# Mutating a helical minibinder against a barrel-like domain

The target is an allene oxide cyclase barrel-like domain-containing protein from Rhodobacterales: MIDVRLTAVLLAVSSPVFAETVQTERVSYGMASNFFDPLSNNLIAYKTETKYDEFEQGEDDRLKLAAMHCFGSFVIVRGITSGGGNCTLTDVNGDRVLQAWRIDHVTLGKGYGTWSFIGGTGAHEGITGRGYFLNEETARSGIVKITTTGTVTWPE

The starting design is an 84-residue minibinder: SEAFKLLMALKEQGGMQYNPEAKDMVYVMMDLDVDIIDLEKEVKADPDDEEAKEEIEELKEEMEELEAEFAEKFPDLAKQVEQQ

Structure prediction before any mutation:
Amino acid sequence: MIDVRLTAVLLAVSSPVFAETVQTERVSYGMASNFFDPLSNNLIAYKTETKYDEFEQGEDDRLKLAAMHCFGSFVIVRGITSGGGNCTLTDVNGDRVLQAWRIDHVTLGKGYGTWSFIGGTGAHEGITGRGYFLNEETARSGIVKITTTGTVTWPE
Amino acid sequence: SEAFKLLMALKEQGGMQYNPEAKDMVYVMMDLDVDIIDLEKEVKADPDDEEAKEEIEELKEEMEELEAEFAEKFPDLAKQVEQQ
């Protein structure tokens, strides 16, 4: 056996096997539901749930979504929003990914934040990823658009 | 994306709280990134859309100007990101 790629931790029979890292730029649309509990003008709690079911994604994407269900909670303290939550992603084969996200800034119908992958099942076992998102209200009531960018890595 | 690297650098140094100008500039960069992503997908769907192609180039020029302004105003942050 002369393939030097088999002398360490990375094993291959006839082709290289190694971690795959890709740049991701996903655009998704979904129905958002918000529930507000204002304690005062300067102290507001609310929760959100968004079910994304429309995805602008490539045919060759290794993580090709069929559904994404996001949920979280926020506080607004003297006009400053903070909070976060999770999403469960389901790919077209039924394999799943758990994502965490946090909001950094909210203004004029836009939410800016960061995301990371916690883990996955099936084809996404050991998946990692991180990046930013921009969530935007659309002209259709209750419909939001999220643009998600960053990197995703599958261990091999 | 340079905007994401700058965002993470700001967060690690506490600049989100103490450097509102840098924070606001990073959010403008993120808006530009998203606009470019949207237009690039539009051009992929219609490669003859010359107006969209021109707008992409204009936004990329705006991004370059903003990155240069950021580096001039916040050289330590810009240098930190370039060394990654």

The site lies almost entirely on the target's strands, where Tyr112, Tyr132 and Leu134 offer packing surfaces among charged side chains. The binder meets it with helices 1 and 2.

Every structure here is predicted, and every statement about binding is inferred from those predictions rather than measured. Each step mutates the parent sequence, meaning the best design so far.

## Charged residues around the site

The first step is p.Met8Glu in helix 1, where the methionine only grazes target Thr114 and Arg130. With this mutation in place, predicted binding is much stronger than for the starting design. Glu8 forms a salt bridge with target Arg130, which probably turns a marginal contact into a useful one. The variant becomes the parent sequence.

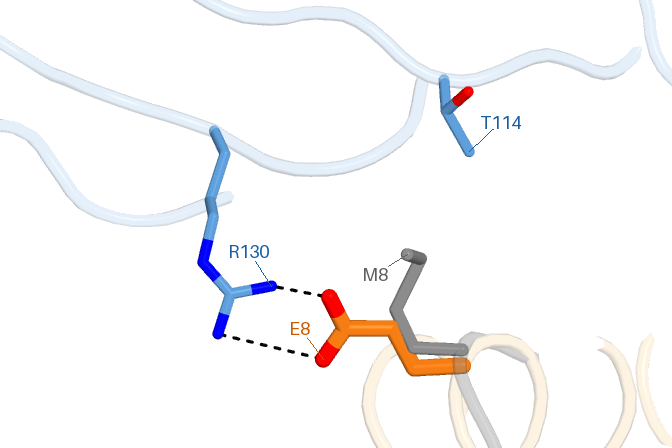
The p.Met8Glu site with target Thr114 and Arg130, showing the old side chain in gray, the new one in orange and target residues in blue. Each close-up shows one of several predicted models, with close polar atoms joined by dashes; the discussion ignores those that don't recur across predictions.

Next comes p.Glu40Lys/p.Leu66Val. Binder Glu40, in helix 2, sits near target Glu25, while Leu66, in helix 3, has no lasting target contact. In this variant, modelled recognition of the target improves over the parent sequence. Neither new residue holds a contact with the target. Relief of repulsion between the two glutamates is a plausible reason, although neither mutation is tested alone. Both are carried forward.

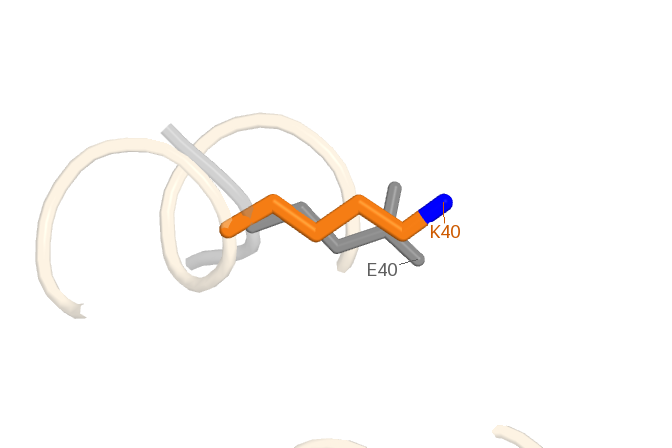
The p.Glu40Lys site, with no target residue near enough to draw.

## Helix 1 and the surface around target Thr114

The mutation p.Phe4Tyr adds a hydroxyl to a ring that rests against target Thr114, Arg130, Gly131 and Tyr132. I'd call it a loser for predicted binding. Tyr4 keeps these contacts except Thr114, perhaps because the ring shifts to accommodate its polar tip. Phe4 stays.

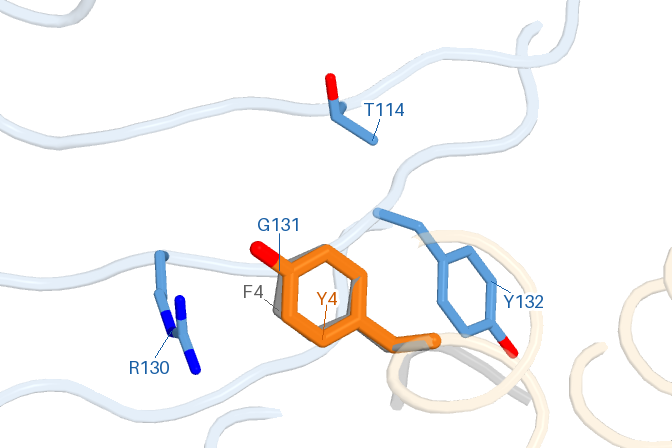
The p.Phe4Tyr site with target Thr114, Arg130, Gly131 and Tyr132.

With p.Glu8Gln, a neutral amide replaces the acid paired with target Arg130. The variant is predicted to be a worse binder than the parent sequence. Gln8 merely brushes target Thr114, and the salt bridge is gone. Because the two side chains are similar in size, charge is the likely difference, and Glu8 is retained.

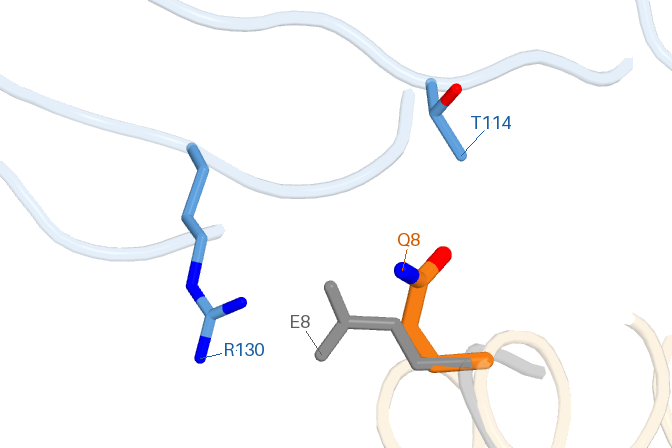
The p.Glu8Gln site with target Thr114 and Arg130.

The step p.Leu7Phe enlarges a residue in light contact with target Asp104 and Thr114. Per the model, it probably lowers affinity sharply. Phe7 lies more fully against both residues, so added contact does not guarantee a gain. A rigid, nonpolar ring may suit this polar patch poorly. Leu7 stays.

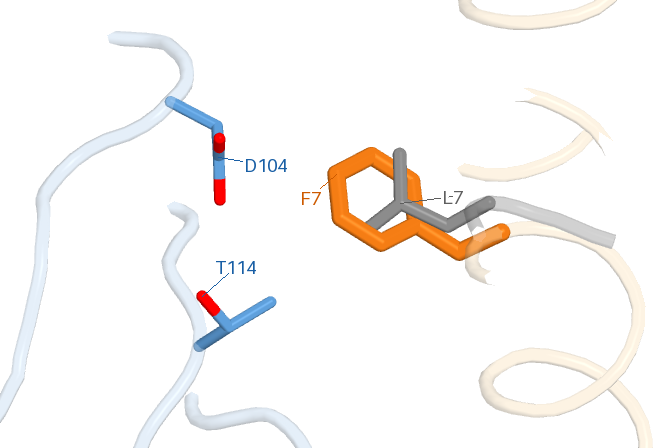
The p.Leu7Phe site with target Asp104 and Thr114.

In p.Glu8Trp, a large aromatic replaces the salt-bridge partner of target Arg130. Computed affinity decreases relative to the parent sequence. Trp8 spreads over target Thr114, Ser116, Arg130 and Gly131, and hydrogen-bonds to the Gly131 backbone. Binder Phe4 trades target Arg130 for Gly150 and Thr151, binder Leu7 settles against target Thr114, and binder Lys41 leaves target Val27. The new packing apparently cannot repay the lost charge pair, and the mutation is dropped.

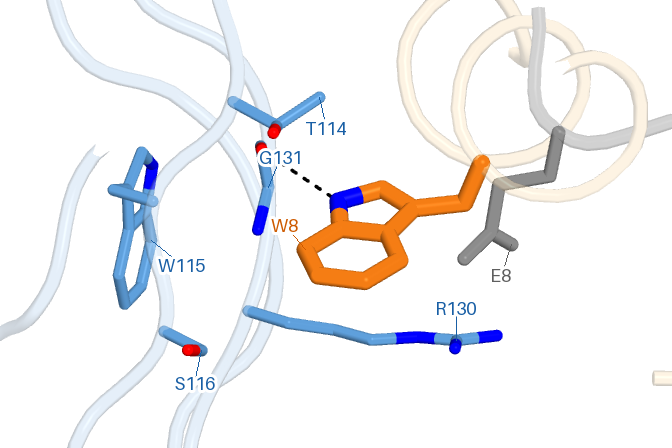
The p.Glu8Trp site with target Thr114, Trp115, Ser116, Arg130 and Gly131.

## Helix 2 from Val34 to position 41

The mutation p.Val34Asn puts an amide where valine nestles against target Leu134 and Thr147. With it in place, predicted binding is far weaker than for the parent sequence. Asn34 touches the same residues, probably shedding water without gaining a hydrogen bond in return. Elsewhere, binder Lys11 approaches the like-charged target Arg102, and binder Lys41 loses target Val27. Val34 is kept.

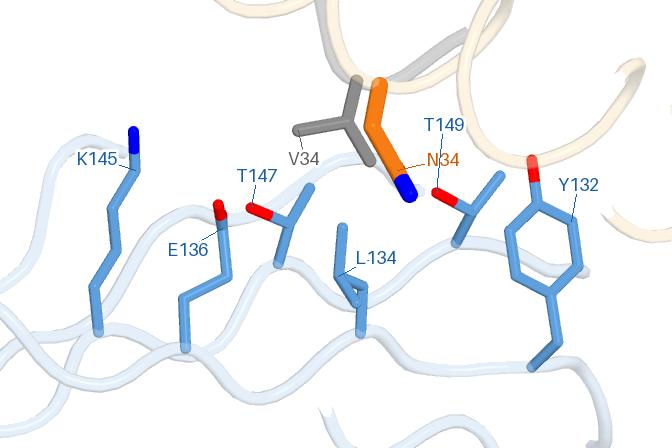
The p.Val34Asn site with target Leu134, Thr147 and their neighbors.

The step p.Lys41Asn shortens a side chain lying against target Val27 and Glu56. In this variant, predicted recognition is better than in the parent sequence. Asn41 gives up target Val27 but stays against Glu56 and hydrogen-bonds to it. A compact amide may serve better than a flexible lysine that forms no salt bridge here. Asn41 joins the parent sequence.

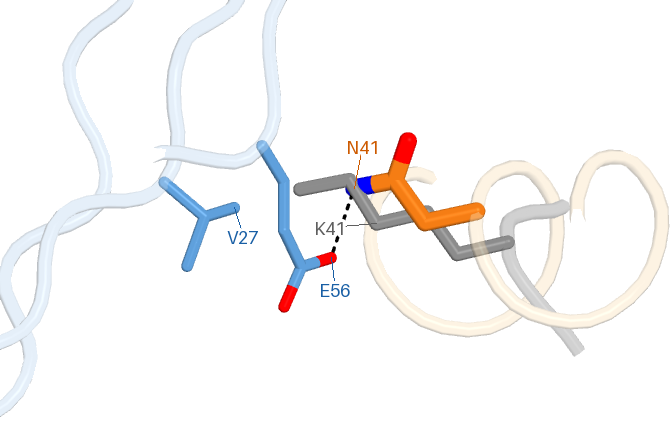
The p.Lys41Asn site with target Val27 and Glu56.

Binder Asp38 forms a salt bridge with target Lys145, and p.Asp38Glu lengthens it by one methylene. I'd call this a heavy loser for modelled binding. Glu38 keeps the bridge but comes close to target Glu136, where repulsion is the likely cost. The mutation is discarded.

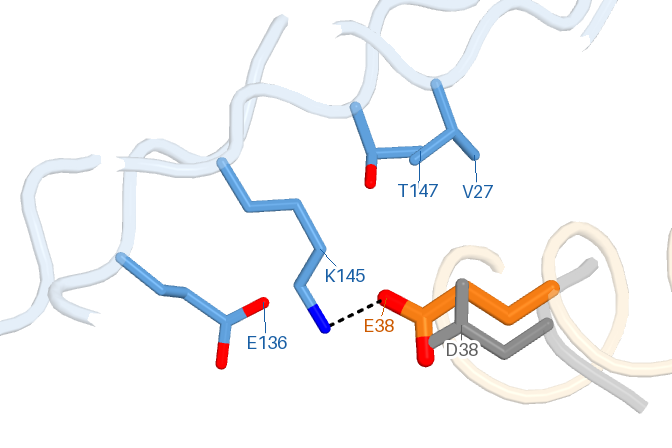
The p.Asp38Glu site with target Val27, Glu136, Lys145 and Thr147.

With p.Asp38Arg, the charge facing target Lys145 is reversed. The variant is expected to be a far worse binder than the parent sequence. Arg38 gains a salt bridge to target Glu136 and a hydrogen bond to target Thr147, but presses against the positive Lys145. Binder Lys40 also pairs with target Glu25. Turning attraction to target Lys145 into repulsion seems to outweigh these gains, so Asp38 stays.

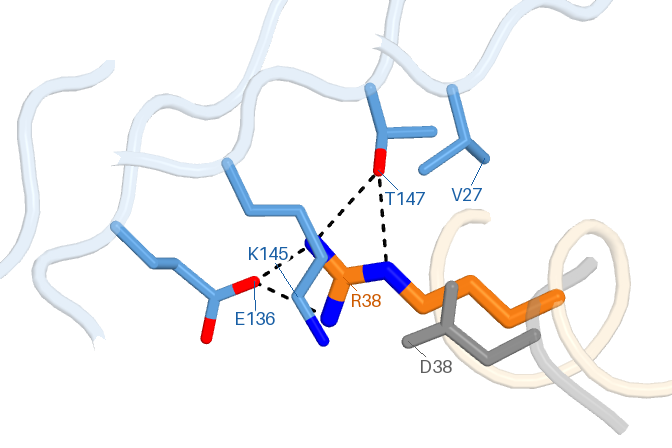
The p.Asp38Arg site with target Val27, Glu136, Lys145 and Thr147.

The mutation p.Asp38Lys replaces the same partner of target Lys145 with a slimmer cation. Per the model, it probably cuts affinity greatly. Lys38 also bridges to target Glu136 while sitting near Lys145. Of the residues tried, only the retained aspartate appears to reach an opposite charge without meeting a like one.

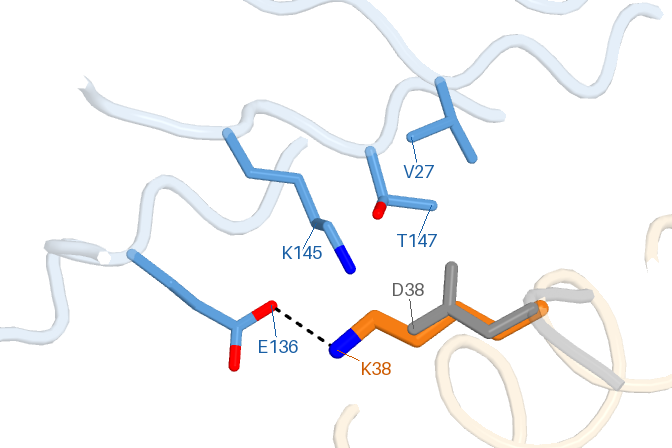
The p.Asp38Lys site with target Val27, Glu136, Lys145 and Thr147.

## The target's tyrosines and their polar surroundings

The step p.Glu8Lys/p.Met30Gln alters both contact helices. Binder Glu8 pairs with target Arg130, and binder Met30 lies against target Tyr112 and Tyr132. Predicted affinity decreases steeply from that of the parent sequence. The variant cannot be placed reliably on the target, so its contacts are unknown. Charge repulsion and lost nonpolar packing could each contribute, and neither mutation is kept.

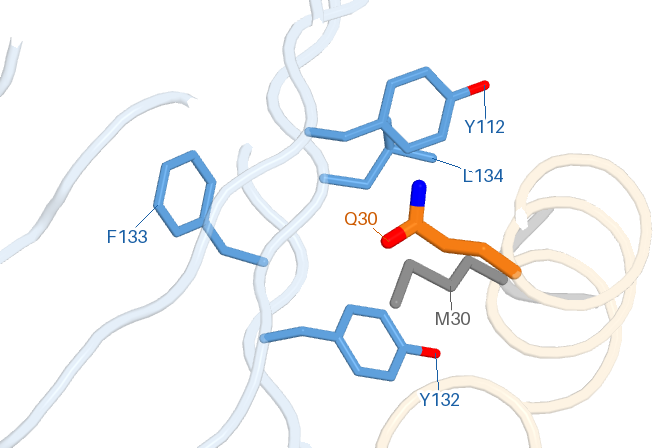
The p.Met30Gln site, overlaid on the parent's pose, with target Tyr112, Tyr132, Phe133 and Leu134.

Next is p.Tyr27Ile/p.Asp31Gln in helix 2. Binder Tyr27 rests on target His105 and Tyr112. Binder Asp31 forms a salt bridge with target Lys110 and both touches and hydrogen-bonds to Tyr112. With these mutations in place, computed binding is much weaker than for the parent sequence. Ile27 keeps the same neighbors, while Gln31 hydrogen-bonds to target Lys110 and Tyr112 without a salt bridge. Binder Phe4 and Lys11 gain contacts with target Thr114, and Lys11 leans on target Asp104, but binder Asn41 loses its packing against target Glu56. The missing ring, the missing charge or both may be responsible. The pair is dropped.

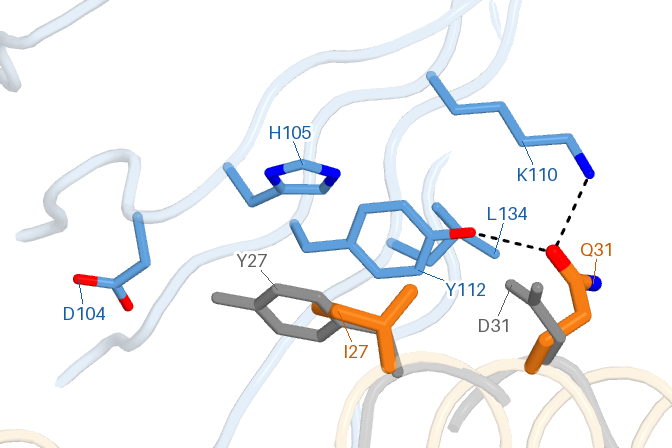
The p.Tyr27Ile/p.Asp31Gln sites with target Asp104, His105, Lys110, Tyr112 and Leu134.

In p.Asp31Glu/p.Asp38Glu, the acids paired with target Lys110 and Lys145 both grow longer. Modelled recognition is far poorer than in the parent sequence. Glu31 preserves the aspartate's contacts, and binder Lys40 pairs with target Glu25. Glu38 keeps its bridge but again nears target Glu136. Since p.Asp38Glu alone causes a large predicted loss, it could explain this one, leaving the effect of Glu31 unresolved. Both aspartates stay.

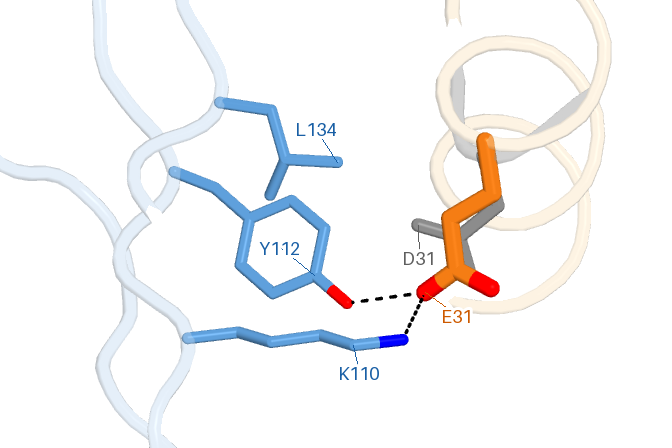
The p.Asp31Glu site with target Lys110, Tyr112 and Leu134.

The step p.Tyr27Thr/p.Asp31Ile replaces the ring on target His105 and Tyr112, along with the acid that engages target Lys110 and Tyr112. I'd call it a major loser for predicted binding. No dependable bound arrangement emerges, so contacts cannot explain the result. Threonine presumably offers less packing surface, and isoleucine cannot form the aspartate's polar bonds. The parent sequence is unchanged.

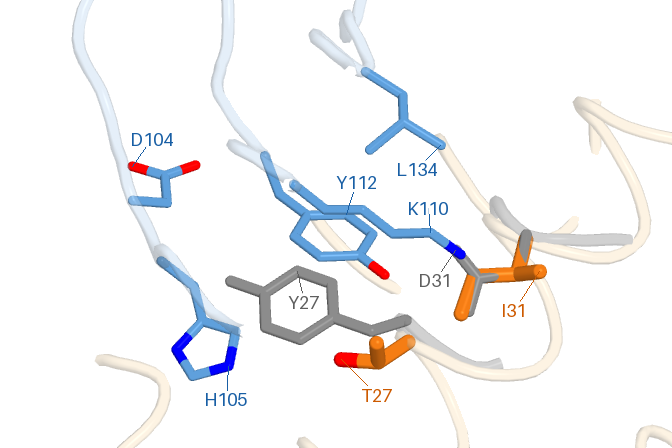
The p.Tyr27Thr/p.Asp31Ile sites, overlaid on the parent's pose, with target His105, Lys110, Tyr112 and their neighbors.

## The contact with target Glu56

The mutation p.Asn41Ser shrinks the residue that lies against target Glu56 and hydrogen-bonds to it. The variant is predicted to be a worse binder than the parent sequence. Ser41 keeps the hydrogen bond but loses the packing, which suggests that asparagine benefits from supplying both. Asn41 remains.

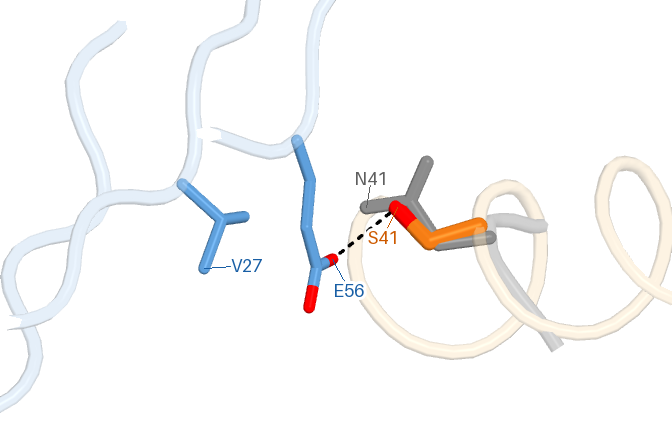
The p.Asn41Ser site with target Val27 and Glu56.

## The interface as a whole

The best design carries p.Met8Glu/p.Glu40Lys/p.Lys41Asn/p.Leu66Val. Its interface is modelled with confidence, and its predicted binding is far stronger than that of the starting design.

Its sequence is: SEAFKLLEALKEQGGMQYNPEAKDMVYVMMDLDVDIIDLKNEVKADPDDEEAKEEIEELKEEMEEVEAEFAEKFPDLAKQVEQQ

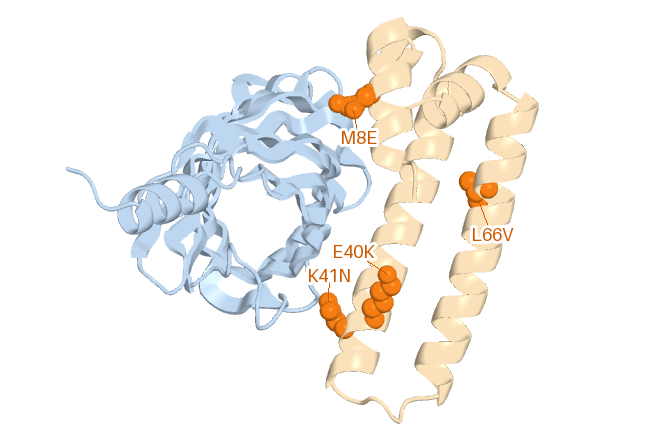
The final complex, with the target in pale blue, the binder in pale orange and side chains that differ from the start as orange spheres.

The predictions favor a binder that covers target Tyr112, Tyr132 and Leu134 with aromatic or nonpolar side chains: Phe4, Tyr27, Met30 and Val34. Around these, they favor acids facing the target's positive charges, with Glu8 opposite Arg130, Asp31 opposite Lys110 and the short Asp38 opposite Lys145. Asparagine fares best of the residues tried at binder position 41, and position 40 may be better without an acid. Evidence at positions 27, 30, 31 and 40 is less direct, because they change only in pairs. Binder Lys11, Asp33 and Ile37 also contact the target but are untested.

The predictions disfavor a bulky ring at binder position 7, added polarity at 4 or 34, loss of the negative charge at 8, and a longer or positive side chain at 38. On this surface, they reward matching charge and reach more than simply adding contacts.